# Reviewing a minibinder against the thioesterase YigI

The starting design was a 70-residue minibinder that laid its second strand along an exposed strand of YigI, a bacterial medium/long-chain acyl-CoA thioesterase, with three helices making contacts around the pairing.

Target sequence: MDVGIVLKGCGPGWCETTLALQPRHLQQDAVVHAGVLGTMADHTAGGAGMTLMGAQEYVLTVEYKINLLRPATGSALFCRAEVLKPGSAVTVCESMVYAGSDAGGKLVAKATVTLAVMKKTG

Starting binder: MNMIEELMAMSNEEIAQGFKEAIGDEGADVEVVKKEQVTNEDGDPSVSITVRKPQTPEQKEFLKKYLKNQ

Predicted structure:
Amino acid sequence: MDVGIVLKGCGPGWCETTLALQPRHLQQDAVVHAGVLGTMADHTAGGAGMTLMGAQEYVLTVEYKINLLRPATGSALFCRAEVLKPGSAVTVCESMVYAGSDAGGKLVAKATVTLAVMKKTG
Amino acid sequence: MNMIEELMAMSNEEIAQGFKEAIGDEGADVEVVKKEQVTNEDGDPSVSITVRKPQTPEQKEFLKKYLKNQ
Repeated sequence: MDVGIVLKGCGPGWCETTLALQPRHLQQDAVVHAGVLGTMADHTAGGAGMTLMGAQEYVLTVEYKINLLRPATGSALFCRAEVLKPGSAVTVCESMVYAGSDAGGKLVAKATVTLAVMKKTG
Repeated sequence: MNMIEELMAMSNEEIAQGFKEAIGDEGADVEVVKKEQVTNEDGDPSVSITVRKPQTPEQKEFLKKYLKNQ
């Protein structure tokens, strides 16, 4: 099943995504599952990291630490990720997840995402 | 029960299963390494969850080298 995360835009060291909330994303009381928030934060951070990779490089997430700040509700989520620390082996990003369609909404989650910088073979 | 109380009452394995159920096939197996109640910058309580993604043997070897070289 596709979570439904959609690229809104990206540039050097950043990426933004949106998610139109569906019933499958919600737990009881119409609150968004923590796993959805985590997946959105992780995906968006990967996008931000990729904007700084060379042609023979790609990133894979090792781990992330997510702080669940407020219950997430509404019809959409917006996430912006930025690279905090680029590196030849590891790149660290921060993802900010908002309830709503842009960063004007309530900040509901914040994650630090550790990406391994991998090299393509051949 | 509020979000913090609910999350703190669950085991790490239960939280990881919830992640998988919430995201389906794209949610692939994840490991919840740590869960703790923390204080936000504004003084309010929240929950911090550390999640590790599944790794291939090549990725595991890469990470061992990285950790040794820190």

Binder Val47, Ile49, Val51 and Lys53 formed backbone hydrogen bonds with target Leu68, Ile66, Tyr64 and Val62, respectively. All structures and binding effects here were computed, and only experiments could confirm them.

## Asp25Tyr, Glu26Thr and Val51Phe

In a binder loop, Asp25 grazed target Met1, and Glu26 sat near the like-charged target Asp2. Binder Val51 rested against target Tyr64. With these changes adopted, the target was predicted to be held more weakly than by the starting design.

Phe51 kept the strand pairing and also reached target Ile66, but neither loop residue made lasting contact, and binder Phe19 left target Ala34. The added ring may have crowded its neighbours.

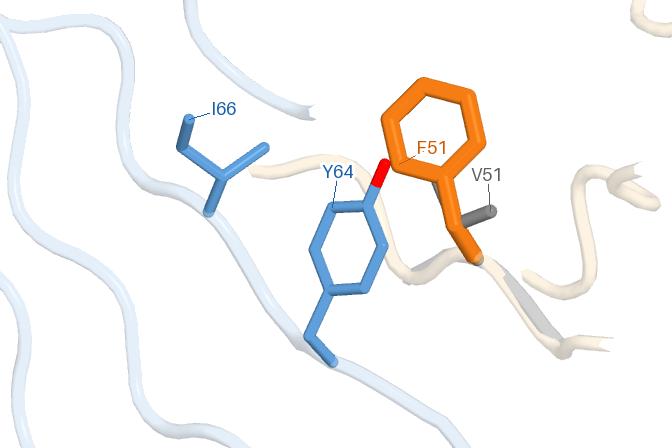
Val51Phe is shown with target Tyr64 and Ile66, the old side chain in gray, the new in orange and target residues in blue. Each close-up shows one of several predicted models, with close polar atoms joined by dashes; only those that persist from model to model count as bonds in the text.

## Asp25Gln, Glu36Arg, Val47Ile and Ile49Glu

Binder Val47 and Ile49 belonged to the pairing strand, with Ile49 leaning on target Leu68, while binder Asp25 and Glu36 made little or no contact. Following these changes, the binder was expected to bind far less tightly than the starting design.

No reliable bound arrangement emerged. Ile49Glu was the likeliest cause, since burying a charge against leucine is costly.

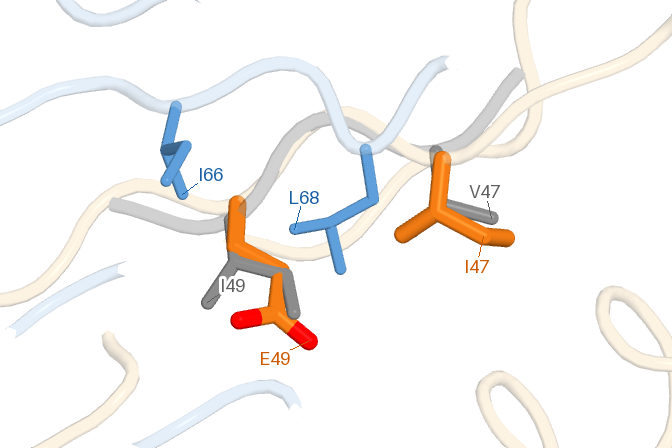
Ile49Glu and Val47Ile appear beside target Ile66 and Leu68.

## Leu7Ala, Ile23Ser, Glu41Gly and Tyr66Phe

Binder Leu7 brushed target Leu68, Ile23 covered target Val3 and Thr39, Glu41 formed a salt bridge with target Lys110, and Tyr66 met target Val90. The modelled interface after these changes was less stable than at the start.

The mutant could not be placed with confidence. Trimming nonpolar side chains and removing a charge pair could both have contributed.

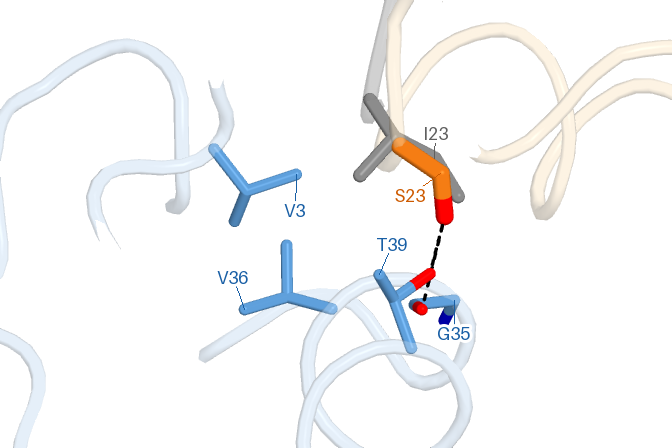
Ile23Ser is drawn with target Val3, Gly35, Val36 and Thr39.

## Lys53Leu and Pro54Ala

At the end of the pairing strand, binder Lys53 lay against target Thr61 and formed a salt bridge with target Asp42. Binder Pro54 had no regular partner. Introducing these changes raised predicted binding, and this mutant became the current lead.

Leu53 only skimmed the lysine's former partners, and Ala54 stayed clear. However, binder Phe19 gained contact with target Tyr64, and binder Glu58 hydrogen-bonded to target Tyr58. The benefit may have come from the binder settling differently.

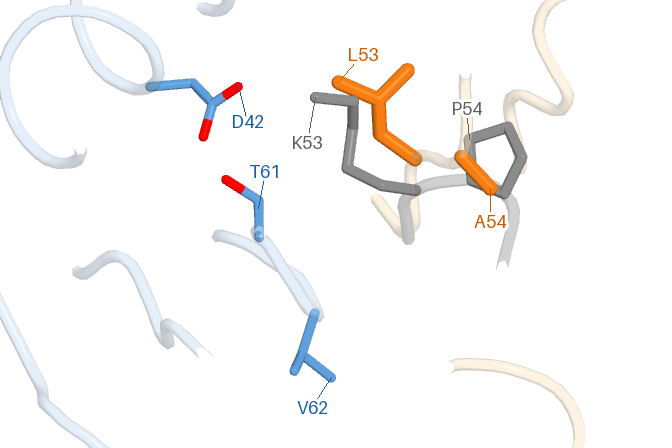
Lys53Leu and Pro54Ala are shown near target Asp42, Thr61 and Val62.

## Phe19Arg, Ile49Val and Glu58Gln

Phe19, in the binder's second helix, covered target Ala34, Gly35 and Tyr64. Binder Ile49 touched target Leu68, and Glu58 engaged target Tyr58 and Leu60. This variant was dropped, with far worse computed binding than the current lead.

Arg19 hydrogen-bonded to target Thr39 and Tyr64, Val49 kept only its backbone pairing, and Gln58 scarcely reached the target. The new polar bonds probably did not repay the lost nonpolar contact.

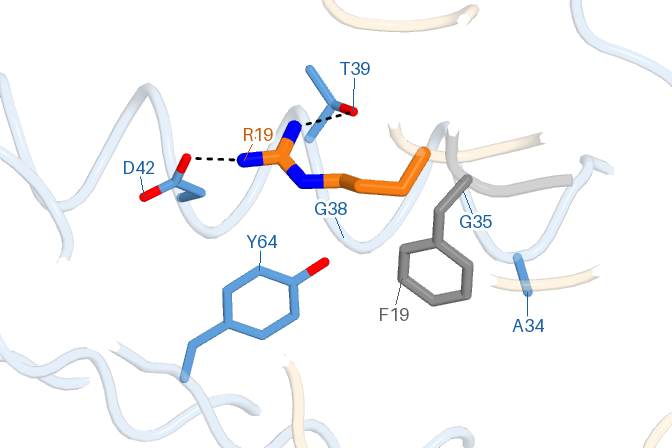
Phe19Arg appears among target Ala34, Gly35, Thr39 and Tyr64.

## Glu6Gln, Asn40Val and Glu41Gln

These binder residues made only glancing contacts: Glu6 with target Gln27 and Gln28, Asn40 with target Asn67 and Leu69, and Glu41 with target Lys110. As a result of the changes, predicted affinity fell below that of the current lead.

Gln6 hydrogen-bonded to both target glutamines, Val40 settled on target Leu69 as binder Ser46 left it, and Gln41 disengaged. These contacts did not readily explain the decline.

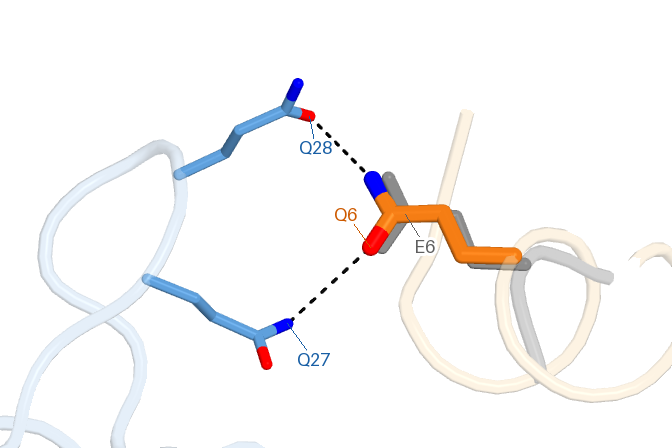
Glu6Gln is shown with target Gln27 and Gln28.

## Val47Ile and Glu58Tyr

Binder Val47 paired with target Leu68, while Glu58, in the third helix, hydrogen-bonded to target Tyr58 and lay against target Leu60. With both changes adopted, the target was expected to be held far more weakly than by the current lead.

Ile47 added side-chain contact with target Leu68, but Tyr58 of the binder shifted to target Met118, and binder Met3 left target Arg70 and Pro71. Losses on both flanks of the strand may have outweighed the local gain.

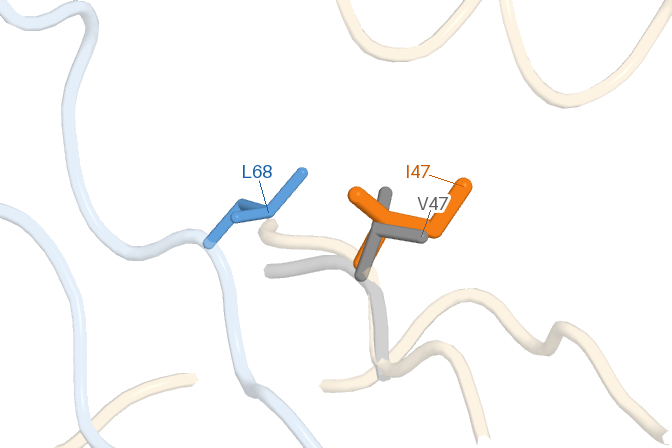
Val47Ile is drawn beside target Leu68.

## Met3Arg, Glu6Asp and Gln59Asp

In the first helix, binder Met3 nestled against target Leu68, Arg70 and Pro71, and binder Glu6 grazed target Gln27 and Gln28. Binder Gln59 rested on target Leu60. Following these changes, the mutant was predicted to bind far less tightly than the current lead.

Its position on the target was uncertain. One plausible problem was placing arginine at a largely nonpolar site beside the positive target Arg70.

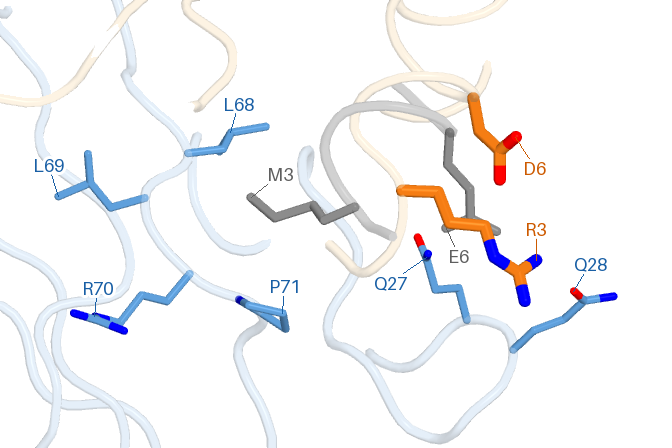
Met3Arg and Glu6Asp appear with target Gln27, Gln28 and Leu68 through Pro71.

## Val38Ile, Ser46Ala, Gln55Lys and Phe62Val

Binder Val38 and Gln55 lacked stable contacts, Ser46 touched target Leu69, and Phe62 spanned target Val62, Ala116 and Met118. The interface after these changes was modelled as more stable, making this mutant the current lead.

Ile38 reached target Asn67, Ala46 stayed on target Leu69, Lys55 remained free, and binder Val62 retained target Met118. Binder Asn40 gained a hydrogen bond to the backbone of target Leu69, and binder Glu41 paired with target Arg70. Closer seating of the first strand and its adjoining loop was a likely explanation.

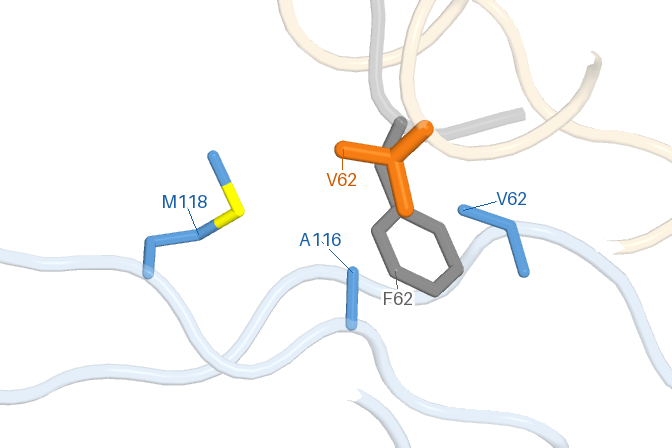
Phe62Val is shown with target Val62, Ala116 and Met118, the old binder overlaid on the new pose.

## Asn40Phe and Glu41Asp

Binder Asn40 and Glu41 held those new links to target Leu69 and Arg70. Introducing phenylalanine and aspartate lowered computed binding far below that of the current lead.

Phe40 still touched target Leu69, but its ring could not supply the hydrogen bond. Asp41 disengaged, and binder Asp42 also lost its salt bridge to target Arg70. The asparagine may have positioned this whole acidic loop.

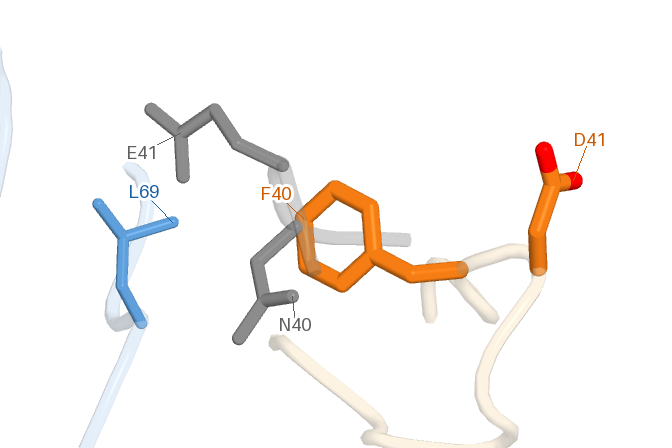
Asn40Phe and Glu41Asp appear near target Leu69, the old binder superimposed on the new pose.

## Phe19Tyr, Ala22Leu, Thr50Lys and Arg52Leu

Binder Phe19 covered target Ala34, Gly35 and Tyr64, and binder Ala22 met target Gly35 and Val36. On the pairing strand, Thr50 made faint contact and Arg52 formed a salt bridge with target Glu63. This variant was set aside, as predicted binding was far worse than for the current lead.

Tyr19 lost target Tyr64, Leu22 found no additional partner, and Lys50 took over the salt bridge that Leu52 could not make. The larger helix residues may have fitted poorly, or the relocated bridge may have been an inadequate substitute.

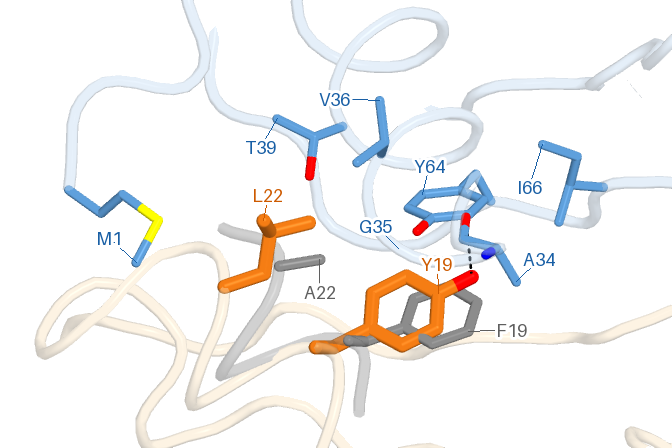
Phe19Tyr and Ala22Leu are drawn with target Ala34, Gly35, Val36 and Tyr64.

## Ala46Lys, Val51Ile and Arg52Gln

Along the pairing strand, binder Ala46, Val51 and Arg52 engaged target Leu69, Tyr64 and Glu63, respectively. As a result of these changes, much predicted affinity was lost relative to the current lead.

All kept their partners, but Gln52 offered a hydrogen bond in place of a salt bridge, and binder Ile38 and Asn40 lost their hold on target Asn67 and Leu69. The missing charge pair or crowding by Lys46 could have been responsible.

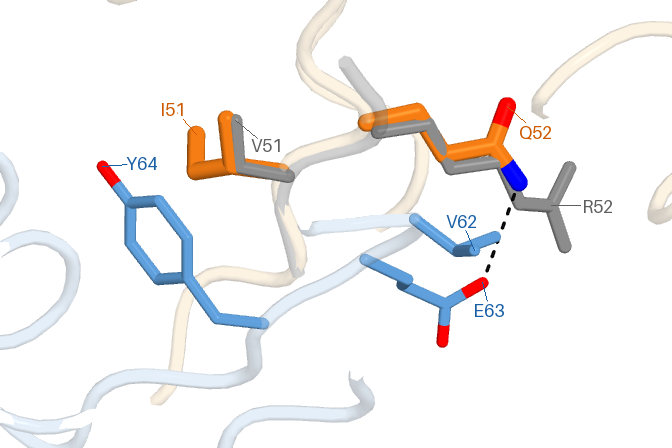
Val51Ile and Arg52Gln are shown with target Val62, Glu63 and Tyr64.

## Asn12Leu, Glu21Lys and Glu41Asp

Binder Asn12 and Glu21, in the second helix, had no lasting contacts, while Glu41 paired with target Arg70. With these changes adopted, the target was predicted to be held more tightly, and this mutant became the current lead.

The contacts were essentially unchanged and did not explain the gain, though leucine generally suits helices better than asparagine. Asp41 kept the salt bridge here, suggesting that Asn40Phe had been the more disruptive change in the earlier pair.

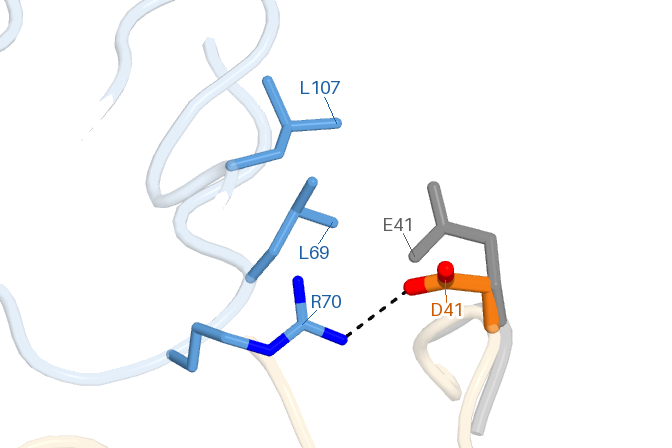
Glu41Asp appears with target Leu69, Arg70 and Leu107.

## Asp25Gln, Gly27Asn, Gln59Gly and Leu67Val

Binder Gln59 touched target Leu60 and Val62 and hydrogen-bonded to the backbone of target Thr61. Binder Asp25, Gly27 and Leu67 made little or no contact. Following these changes, the binder was expected to bind more tightly, and it replaced the current lead.

Gly59 merely brushed target Leu60, and the other three had no steady partners. Meanwhile, binder Lys55 formed a salt bridge with target Asp42, and binder Phe19 picked up target Tyr64. Removing the side chain at position 59 may have let the binder settle closer.

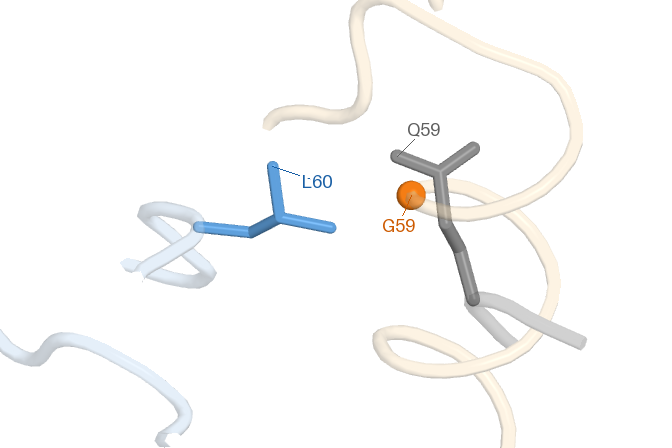
Gln59Gly is shown beside target Leu60, the old binder overlaid on the new pose.

## Phe19Arg, Lys21Tyr and Tyr66Glu

Binder Phe19 lay over target Ala34, Gly35 and Tyr64, and binder Lys21 grazed target Met1. Binder Tyr66 covered target Val62 and Thr114 and hydrogen-bonded to target Glu63. The modelled interface after these changes was far less stable than the current lead's.

Arg19 again traded nonpolar contact for hydrogen bonds to target Thr39 and Tyr64. Tyr21 hardly engaged, and Glu66 moved to target Val90, perhaps repelled by target Glu63. Losing either aromatic ring could have been costly.

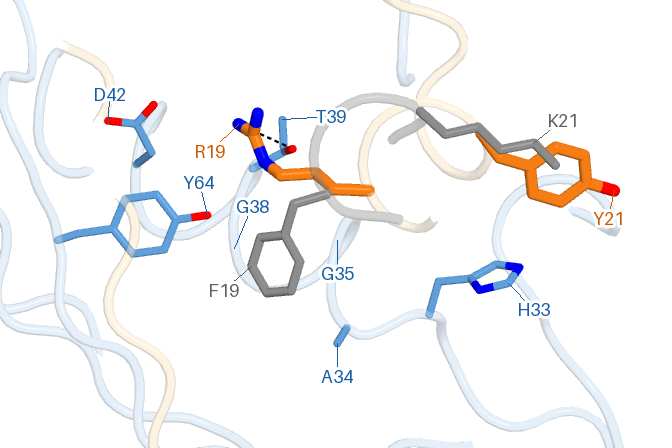
Phe19Arg and Lys21Tyr appear with target His33, Ala34, Gly35, Thr39 and Tyr64.

## Ile4Thr, Ile15Leu and Glu31Thr

Binder Ile4 just reached target Leu68, while Ile15 and Glu31 had no regular target partners. Introducing these changes raised predicted binding, and all three were carried into the current lead.

None of the new residues made sustained contact. However, binder Met3 regained target Leu68 and Arg70, and binder Glu6 gained a hydrogen bond to target Gln27. The benefit was probably indirect, through better placement of the first helix.

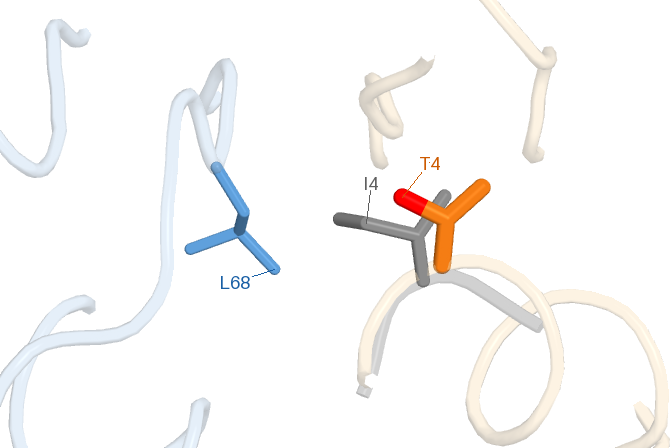
Ile4Thr is drawn near target Leu68.

## Asp29Glu, Ser48Gln, Leu53Phe and Lys55Glu

Binder Asp29 had no steady partner, Ser48 hydrogen-bonded to target Asn67, Leu53 now rested on target Thr61 and Tyr64, and Lys55 paired with target Asp42. This variant was dropped, with far worse computed binding than the current lead.

Glu29 stayed free, and Gln48 and Phe53 preserved the existing contacts. Glu55 lost the salt bridge, however, and binder Phe19 left target Ile66. Charge reversal near target Asp42 was a likely cause, possibly compounded by the bulk of Phe53.

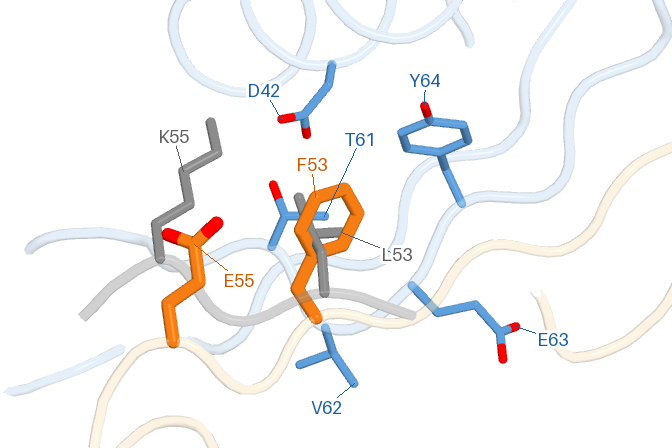
Leu53Phe and Lys55Glu are shown with target Asp42 and Thr61 through Tyr64.

## Glu6Ser, Ile49Lys and Leu53Met

Binder Glu6 hydrogen-bonded to target Gln27 and Gln28, Ile49 leaned on target Leu68, and Leu53 met target Thr61 and Tyr64. As a result of these changes, predicted affinity fell far below that of the current lead.

Met53 reproduced the leucine's contacts, but Ser6 disengaged and Lys49 turned to target Ile66, which binder Phe19 lost. As with Ile49Glu, a charge may have disrupted this nonpolar cluster, although the backbone pairing survived.

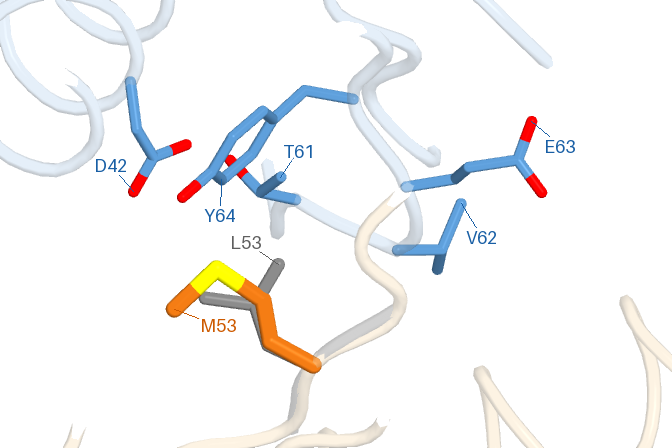
Leu53Met appears with target Asp42 and Thr61 through Tyr64.

## Phe19Pro, Leu53Phe and Leu63Ala

Binder Phe19 spanned target Ala34, Gly35, Tyr64 and Ile66. Binder Leu53 lay on target Thr61 and Tyr64, and Leu63 on target Val62. With these changes adopted, the target was expected to be held far more weakly than by the current lead.

Pro19 retained only target Gly35, and Ala63 hardly reached target Val62. Phe53 added contact there, but binder Lys55 lost its salt bridge. The smaller side chains probably left gaps, and proline may also have distorted the second helix.

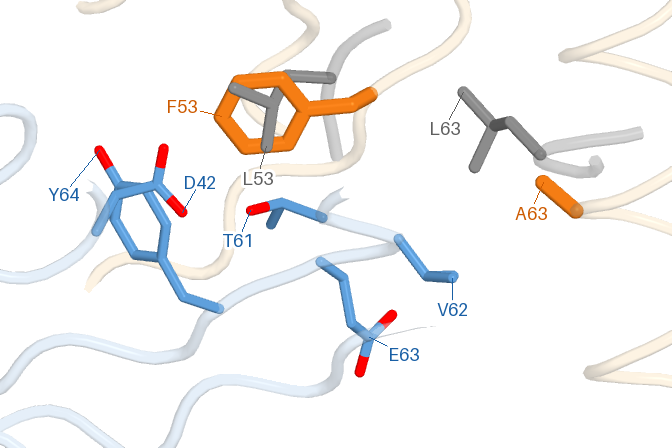
Leu53Phe and Leu63Ala are drawn with target Asp42 and Thr61 through Tyr64.

## The final design and what the target wants

The best design was the mutant that added Ile4Thr, Ile15Leu and Glu31Thr. It had a confidently modelled interface and far better predicted binding than the start. It also carried Asn12Leu, Glu21Lys, Asp25Gln, Gly27Asn, Val38Ile, Glu41Asp, Ser46Ala, Lys53Leu, Pro54Ala, Gln55Lys, Gln59Gly, Phe62Val and Leu67Val.

Final binder: MNMTEELMAMSLEELAQGFKKAIGQENADVTVVKKEQITNDDGDPAVSITVRLAKTPEGKEVLKKYVKNQ

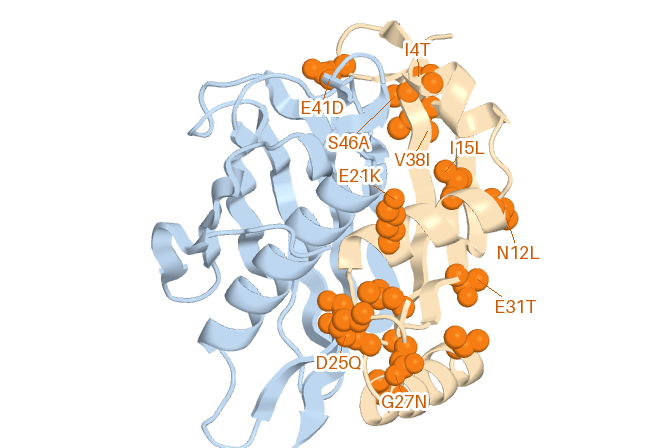
The final complex shows the target in pale blue and the binder in pale orange, with side chains that differ from the start as orange spheres.

Because changes always came in groups, preferences at single positions remained inferences. The predictions favored a binder strand paired through positions 47, 49, 51 and 53, with aliphatic side chains at each. Beside it, they favored phenylalanine at binder position 19, bridging target Ala34, Gly35, Tyr64 and Ile66, and a small residue at position 22. Binder Met3 covered target Leu68 and Pro71 at one end, while binder Leu63 and Tyr66 covered target Val62 at the other.

Around this core, the predictions favored matched polar groups: binder Glu6 for target Gln27 and Gln28, Asn40 for the backbone of target Leu69, acids at binder positions 41 and 42 for target Arg70, Arg52 for target Glu63, and Lys55 for target Asp42. They disfavored designs with charges at binder positions 3, 19, 49 or 66, tyrosine or proline at 19, phenylalanine at 40, 51 or 53, a neutral residue at 52, or an acid at 55.